# Reading a nanobody interface on a mannitol-specific enzyme IIA

The surface this nanobody covers is a patchwork of helices and loops, with hydrophobic side chains set among charged ones. It belongs to the mannitol-specific phosphotransferase enzyme IIA component from Bacillota. All structures and binding outcomes here are computed, and none has been measured.

Target sequence: MGLFHKTRDRPVLEDLHIYFVCDAGMGSSAMAASQLQKKLKAHGIICRVKNCAIDEVPEDAQILVSHSNFTQRIQKQFPDVRCYSVQGFMNDEEYEQIVEDIMIFRKKKEEKKNNILEKSNIMLNCHADSSDEAIIAMGKLLKASGYIEEGYIQGMLNRDHSLTTYIGNDIAIPHGEYEVKDCVKKTGIAVMIYPEGIKWADGNVRIVIGIAAKNDDHMAILANIAEKLGEMEMVEKVVTGDVDTIYDILAGDVE

Starting nanobody: QVQLQESGGGLVQAGGSLRLSCAASGGTFSDYAMGWFRQAPGKEREFVAASGRSGGSTYYADSVRGRFTISRDNAKNTVYLEMNSLKPEDTAVYYCAATRDWWFLSLIPSQYAFWGQGTQVTVSS

A model of the two together, with the target as the first chain:
Amino acid sequence: MGLFHKTRDRPVLEDLHIYFVCDAGMGSSAMAASQLQKKLKAHGIICRVKNCAIDEVPEDAQILVSHSNFTQRIQKQFPDVRCYSVQGFMNDEEYEQIVEDIMIFRKKKEEKKNNILEKSNIMLNCHADSSDEAIIAMGKLLKASGYIEEGYIQGMLNRDHSLTTYIGNDIAIPHGEYEVKDCVKKTGIAVMIYPEGIKWADGNVRIVIGIAAKNDDHMAILANIAEKLGEMEMVEKVVTGDVDTIYDILAGDVE
Amino acid sequence: QVQLQESGGGLVQAGGSLRLSCAASGGTFSDYAMGWFRQAPGKEREFVAASGRSGGSTYYADSVRGRFTISRDNAKNTVYLEMNSLKPEDTAVYYCAATRDWWFLSLIPSQYAFWGQGTQVTVSS
């Protein structure tokens, strides 16, 4: 029995919006876009690379690639967009350099996203005799990690007492009530694993995920947690996993 | 304490549009984050969309992103769900829900303390 819905209708493409930019009517740019897409796929990046005319570049473009003949015009029209140029549409070495730069850009984007959950804030083999004890332990971890001020901890207890933060599948998500929102210093998530379980409301909790949030920065990780831990097989992998395994499951490696 | 009432459901053909409304009473509406959930027969209730207290933060289920828009009018104590490009799989009872969590645009039904009675949406092929 899962309390989470599953929303996977098809394979998820990465959110990379890459356009090969040309003058209208250049068919070779479609071949170049396809070549770049193939090379990205060979390096594990599943995204669409489209070709378009310079005047048709969408607002959501993150990366532009063009023949060097158009570079100055493109940089002038799109000064805040990451741009690459190639001397030849069939120059394999140039495309490999572009792919390597995209991999670095992607990695930096993922590292910024993953700062909300740090490996040092995943604690294994925890023990608690009650939900309150586990909430206090989580509060102390969040405080020591710089996410909250002391007053948040009582707010976490108050929040759980008003409406349980047990969400099923052996998981609880203690977080502070509204009245302590100003005790949050920065957004962060921490994980404590209780192999022996803790009686918590109507269930037995083995995974405690503490949440301190100032804004929506945590939503992508929370959505991934809800998707992944909707399956009890994955819950068991988290409960029995090491820090690296837990981090990979929770922090957004989709596999 | 807060009471929620949905309206605006009905029968619509695939590709059509509907606008759901959820009127809130009995509390301070601006204290609540609001969510829309749906439940098809024989399935568990699933997240659709959520709006933070001010309306500046929104989040959507992947299955509705780009088709549905949540908004709120704090002067009228009302949250809306504009549904476009409707598909037969959108057929469900749609529920409005409220929580006092300020930061939490929750995907999880158990984290919402107050619920409406629901409004039926049926999308025919």
């Amino acid at each position: 029995m899962g309390l989470f819905h599953k929303t996977r209708d098809r394979p998820v493409l990465e959110d990379l919006h890459i356009y090969f930019v040309c003058d209208a009517g250049m068919g070779s740019s479609a071949m170049a876009a396809s070549q770049l897409q193939k090379k990205l796929k060979a390096h594990g990046i599943i995204c669409r690379v489209k070709n378009c005319a310079i005047d048709e570049v969408p607002e959501d473009a993150q990366i532009l690639v063009s023949h060097s003949n158009f570079t100055q015009r493109i940089q002038k029209q799109f000064p805040d967009v990451r741009c690459y140029s190639v001397q030849g549409f069939m120059n394999d070495e140039e495309y490999e350099q572009i792919v390597e730069d995209i991999m670095i850009f992607r990695k930096k984007k993922e590292e910024k996203k993953n700062n909300i959950l740090e490996k040092s804030n995943i604690m294994l083999n925890c023990h608690a005799d009650s939900s309150d004890e586990a909430i206090i332990a989580m509060g102390k971890l969040l405080k020591a990690s710089g996410y909250i001020e002391e007053g948040y901890i009582q707010g976490m207890l108050n929040r759980d007492h008003s409406l349980t933060t047990y969400i099923g599948n052996d998981i609880a998500i203690p977080h502070g009530e509204y009245e302590v929102k100003d005790c949050v210093k920065k957004t962060g998530i921490a994980v404590m694993i209780y192999p022996e379980g803790i009686k918590w409301a109507d269930g037995n909790v083995r995974i405690v995920i503490g949440i301190a949030a100032k804004n929506d920065d945590h939503m992508a990780i929370l959505a991934n947690i809800a998707e992944k831990l909707g399956e009890m097989e994955m819950v068991e992998k988290v409960v029995t996993g090491d820090v690296d395994t837990i981090y990979d499951i929770l922090a957004g490696d989709v596999e | 304490q807060v009471q929620l009432q949905e309206s605006g459901g009905g029968l619509v053909q695939a590709g059509g549009s509907l606008r759901l409304s959820c009127a809130a009473s009995g509390g301070t509406f601006s204290d609540y984050a609001m969510g829309w959930f749906r439940q098809a027969p024989g399935k568990e209730r699933e997240f659709v969309a959520a709006s933070g207290r001010s309306g500046g933060s929104t989040y959507y289920a992947d299955s509705v992103r780009g088709r549905f828009t949540i908004s709120r009018d704090n002067a009228k104590n009302t949250v809306y769900l504009e549904m476009n490009s409707l598909k037969p799989e959108d057929t469900a009872v749609y529920y409005c829900a409220a929580t006092r969590d300020w930061w939490f645009l929750s995907l999880i039904p158990s984290q919402y303390a107050f619920w409406g009675q629901g409004t039926q949406v049926t999308v025919s092929s």

Residues are numbered sequentially along each chain, not by an antibody scheme. Mutations are always in the nanobody, and each mutant is compared with the parent sequence, the best design up to that point.

## F104->L and S110->G

What happens when two CDR3 side chains shrink? The mutant ranks far worse. In the parent, F104 rests against target I173, while S110 only grazes target L163, Y166 and I167. Leucine may fill the ring's space poorly, or glycine may loosen the loop, but the pair cannot be separated.

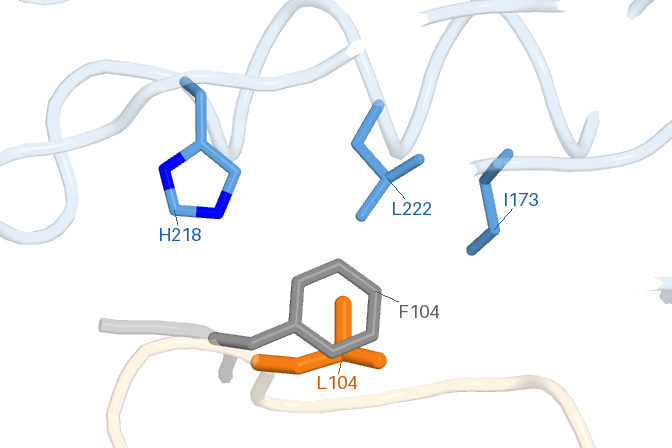
F104->L near target I173, H218 and L222, with the old side chain gray, the new one orange and target residues blue. Here and below, any dashes link polar atoms that lie close in one sampled model; a bond that most other predictions lack is treated as absent in the text.

## L107->F and S110->D

How do an added ring and an added charge fare in CDR3? Predicted binding is sharply reduced, and no reliable pose emerges. L107 originally lies against target A223. Aspartate at 110 may sit badly beside the largely hydrophobic residues that serine skims, though either mutation could be responsible.

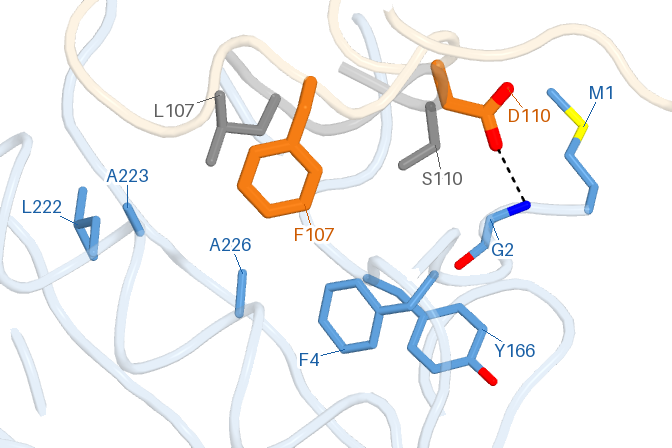
L107->F and S110->D near target F4, Y166, L222 and A223.

## Y112->H

Can histidine replace this CDR3 tyrosine? The modelled interaction gets much weaker. Y112 hardly reaches target L163, so its contacts do not explain the drop.

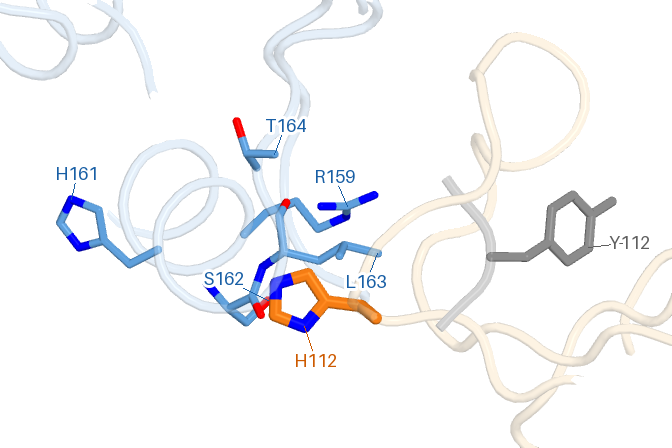
Y112->H on the parent's pose, near target R159, L163 and T164.

## F104->W

What does a larger ring do at 104? It is predicted to impair binding, and the pose becomes uncertain. Tryptophan is still aromatic, but its shape may not suit the space that phenylalanine occupies beside target I173.

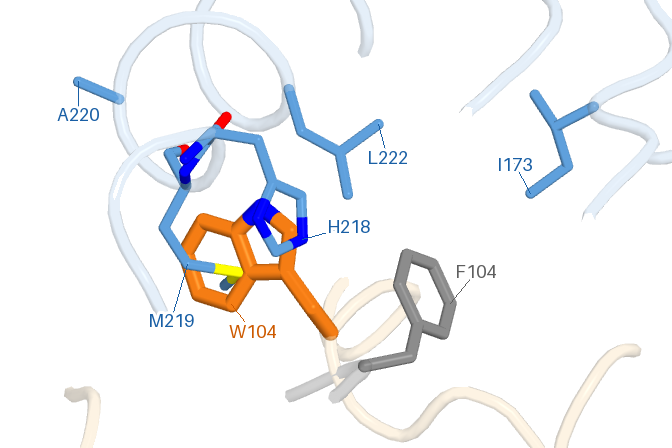
F104->W on the parent's pose, near target I173, H218 and L222.

## Y112->F

Does removing just the hydroxyl of Y112 matter? This mutant ranks far worse. Since histidine also fares badly and the target contact is marginal, tyrosine may be supporting CDR3 itself, though that is only an inference.

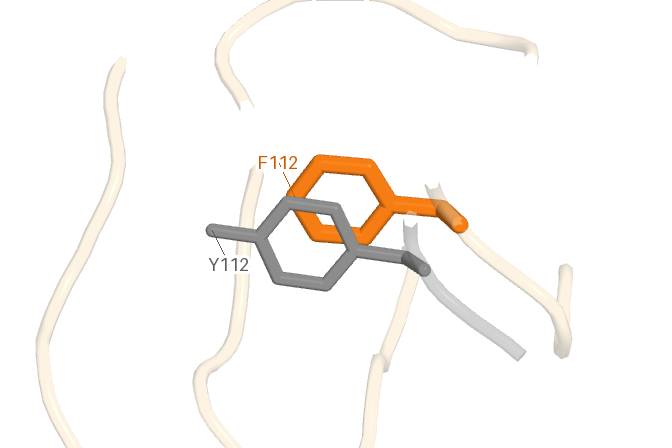
Y112->F, with no target residue close enough to be drawn.

## D101->L

What follows when this CDR3 aspartate turns hydrophobic? Predicted binding is greatly reduced. D101 forms a salt bridge with target R159 and a hydrogen bond with target H175. Leucine's side chain can make neither, which probably explains the loss.

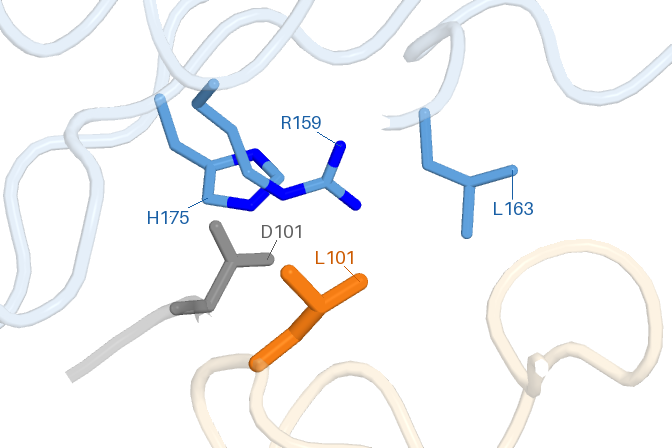
D101->L near target R159, L163 and H175.

## S57->G and D101->Y

How do glycine in CDR2 and tyrosine in CDR3 fare together? The modelled interaction weakens greatly. Glycine removes the hydroxyl that hydrogen-bonds to target D216, and tyrosine lacks the charge that pairs with target R159. Losing D101 may be enough, so the cost of losing S57 is unknown.

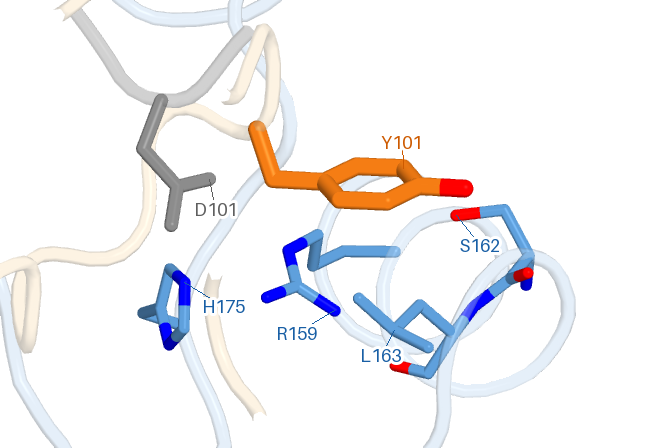
D101->Y on the parent's pose, near target R159, L163 and H175.

## R53->W and Y59->M

What do two hydrophobic replacements do in CDR2? They are predicted to impair binding severely. R53 has no consistent target partner, whereas Y59 leans on target M219. A flexible methionine may be a poor substitute for that flat ring, but the new tryptophan could also contribute.

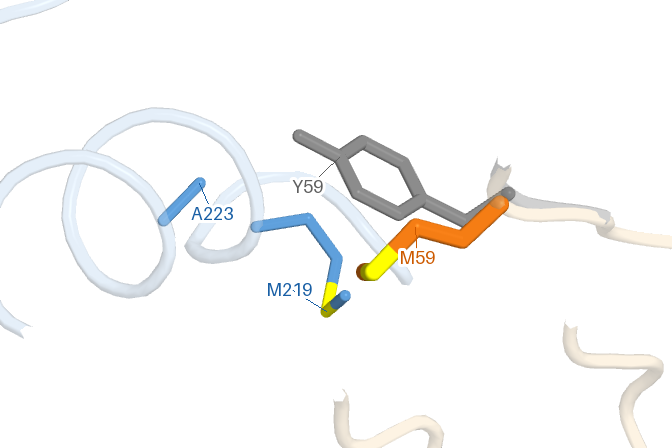
Y59->M on the parent's pose, near target M219 and A223.

## Y59->V and D101->G

What if one side chain shrinks in CDR2 and another disappears in CDR3? The mutant ranks far below the parent. Valine offers target M219 less surface, and glycine gives up the bonds to target R159 and H175. The result fits a need for D101 without isolating Y59.

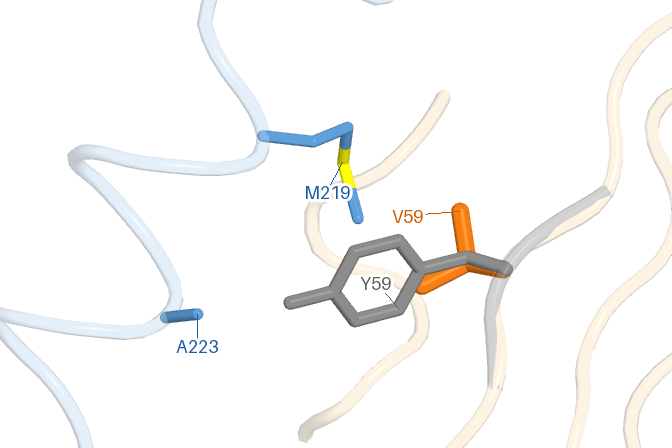
Y59->V on the parent's pose, near target M219 and A223.

## Q111->L

How does leucine compare with this CDR3 glutamine? Predicted binding is essentially unchanged, so the parent stays. The pose shifts and the hydrogen bond to target R159 goes, but leucine keeps the packing against target I167 and I173. That packing may matter more here than the polar tip.

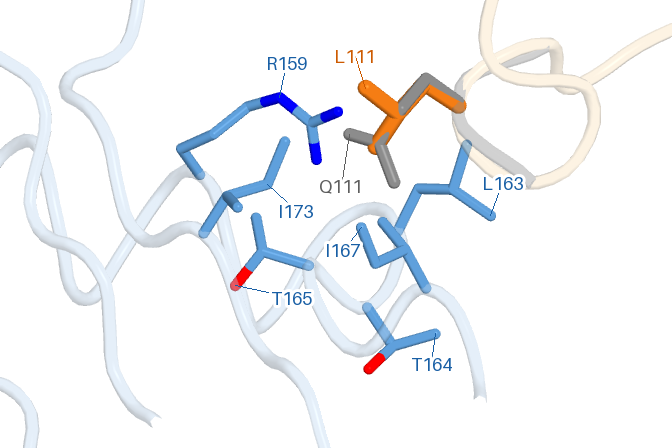
Q111->L, with the parent laid onto the new pose, near target R159, I167 and I173.

## Y112->D and A113->E

What do neighbouring acids do late in CDR3? The modelled interaction becomes far weaker. Both original residues merely brush target L163. Adjacent negative charges may disturb the loop, but losing Y112 is already costly by itself.

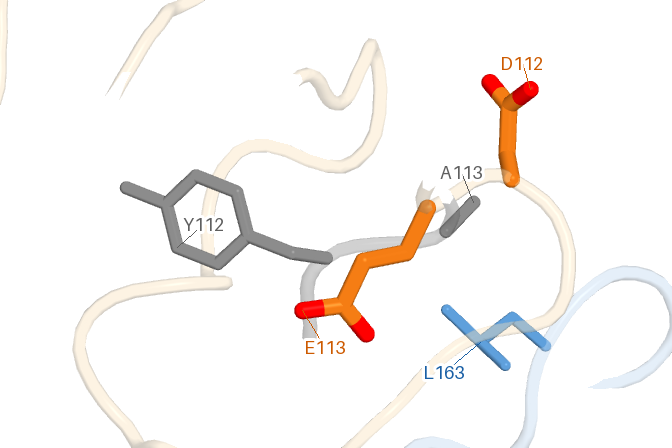
Y112->D and A113->E on the parent's pose, near target L163.

## G52->K

What does a lysine do at this CDR2 position? Predicted binding is improved, and the mutant becomes the parent sequence. Glycine makes no lasting target contact, whereas lysine's long, positive side chain forms a salt bridge with D216 in a target loop. The pose also shifts: W103 gains packing on target E177, and the backbone of L105 hydrogen-bonds to target H218. The gain plausibly reflects both charge pairing and this reseating.

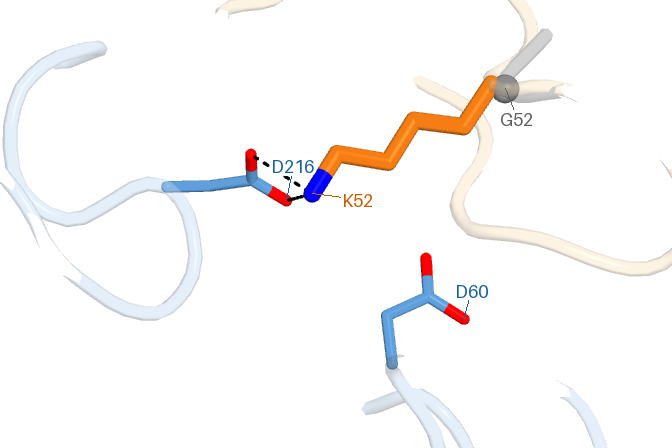
G52->K, with the parent laid onto the new pose, near target D60 and D216.

## W103->L and S106->V

How do two aliphatic replacements in CDR3 fare? The mutant ranks better, and both are carried forward. W103 lies on target E177, Y178 and K181; the smaller leucine instead nestles against H175, A213 and H218, with a backbone hydrogen bond to H218. S106 scarcely meets target L222, while valine presses on target P11 and M219, suitably nonpolar partners.

Nearby, F104 loses its packing on target H175, I211 and H218, so leucine appears to take over part of that site. R53 gains contact with target Y178, D101 packs against target H175, and W102 hydrogen-bonds to the backbone of target G176. Neither mutation can be credited alone.

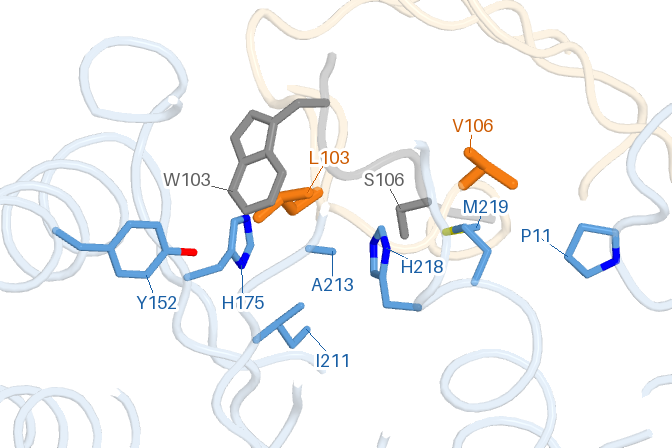
W103->L and S106->V, with the parent laid onto the new pose, near target P11, H175, A213, H218 and M219.

## T58->I and L107->F

What do bulkier side chains in CDR2 and CDR3 bring? The modelled interaction gets stronger, and both mutations are kept. Isoleucine preserves the backbone hydrogen bond with E14 on a target strand, trading threonine's side-chain hydrogen bond for packing. L107 touches target F4 and P11; phenylalanine keeps P11 and spreads onto helical A223 and A226, whose small side chains probably leave room for a ring. K52 adds packing on target D216, while L105 leaves target A223.

L107->F also appears in the poorly ranked S110->D mutant. Both the partner mutation and the parent differ, so its own effect remains unresolved.

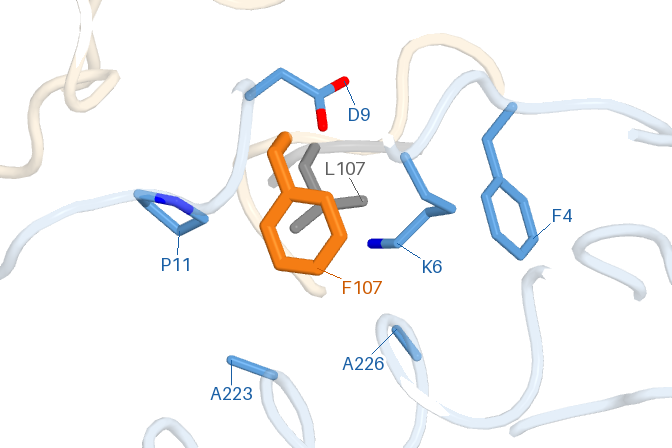
L107->F near target F4, P11, A223 and A226.

## The resulting design

The best design carries G52->K, T58->I, W103->L, S106->V and L107->F. It ranks far better than the start, and its interface is predicted with confidence.

Final nanobody: QVQLQESGGGLVQAGGSLRLSCAASGGTFSDYAMGWFRQAPGKEREFVAASKRSGGSIYYADSVRGRFTISRDNAKNTVYLEMNSLKPEDTAVYYCAATRDWLFLVFIPSQYAFWGQGTQVTVSS

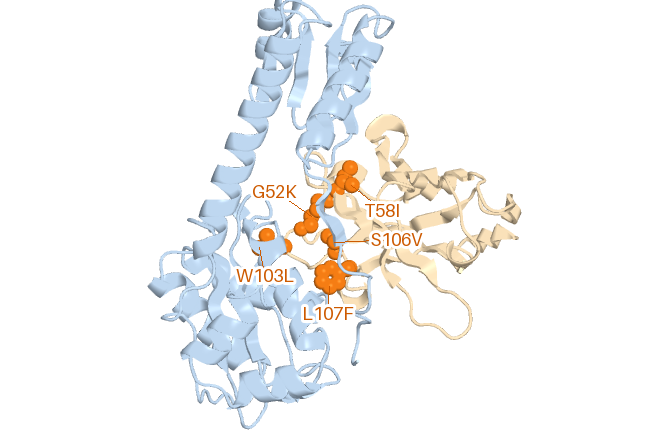
The whole final complex, with the target pale blue, the nanobody pale orange and side chains that differ from the start as orange spheres.

## What this target wants

The predictions favor complementary charges: aspartate at nanobody position 101 for target R159 and H175, and lysine at 52 for target D216, which S57 and Y59 also hydrogen-bond.

They also favor hydrophobic cover along the target helix from H218 to A226, supplied by L103, L105, V106, F107 and Y59, although the new residues among these are supported only in pairs. At the edges of the modelled interface, W102 lies against the target segment from G176 to K181, and the backbones of I58 and Y60 pair with target E14 and V12. Position 111 accepts glutamine or leucine beside target I167.

On the evidence of the starting design, the changes to avoid are removing the charge at 101, enlarging F104 and replacing Y112, which matters to predicted binding despite its faint contact with the target.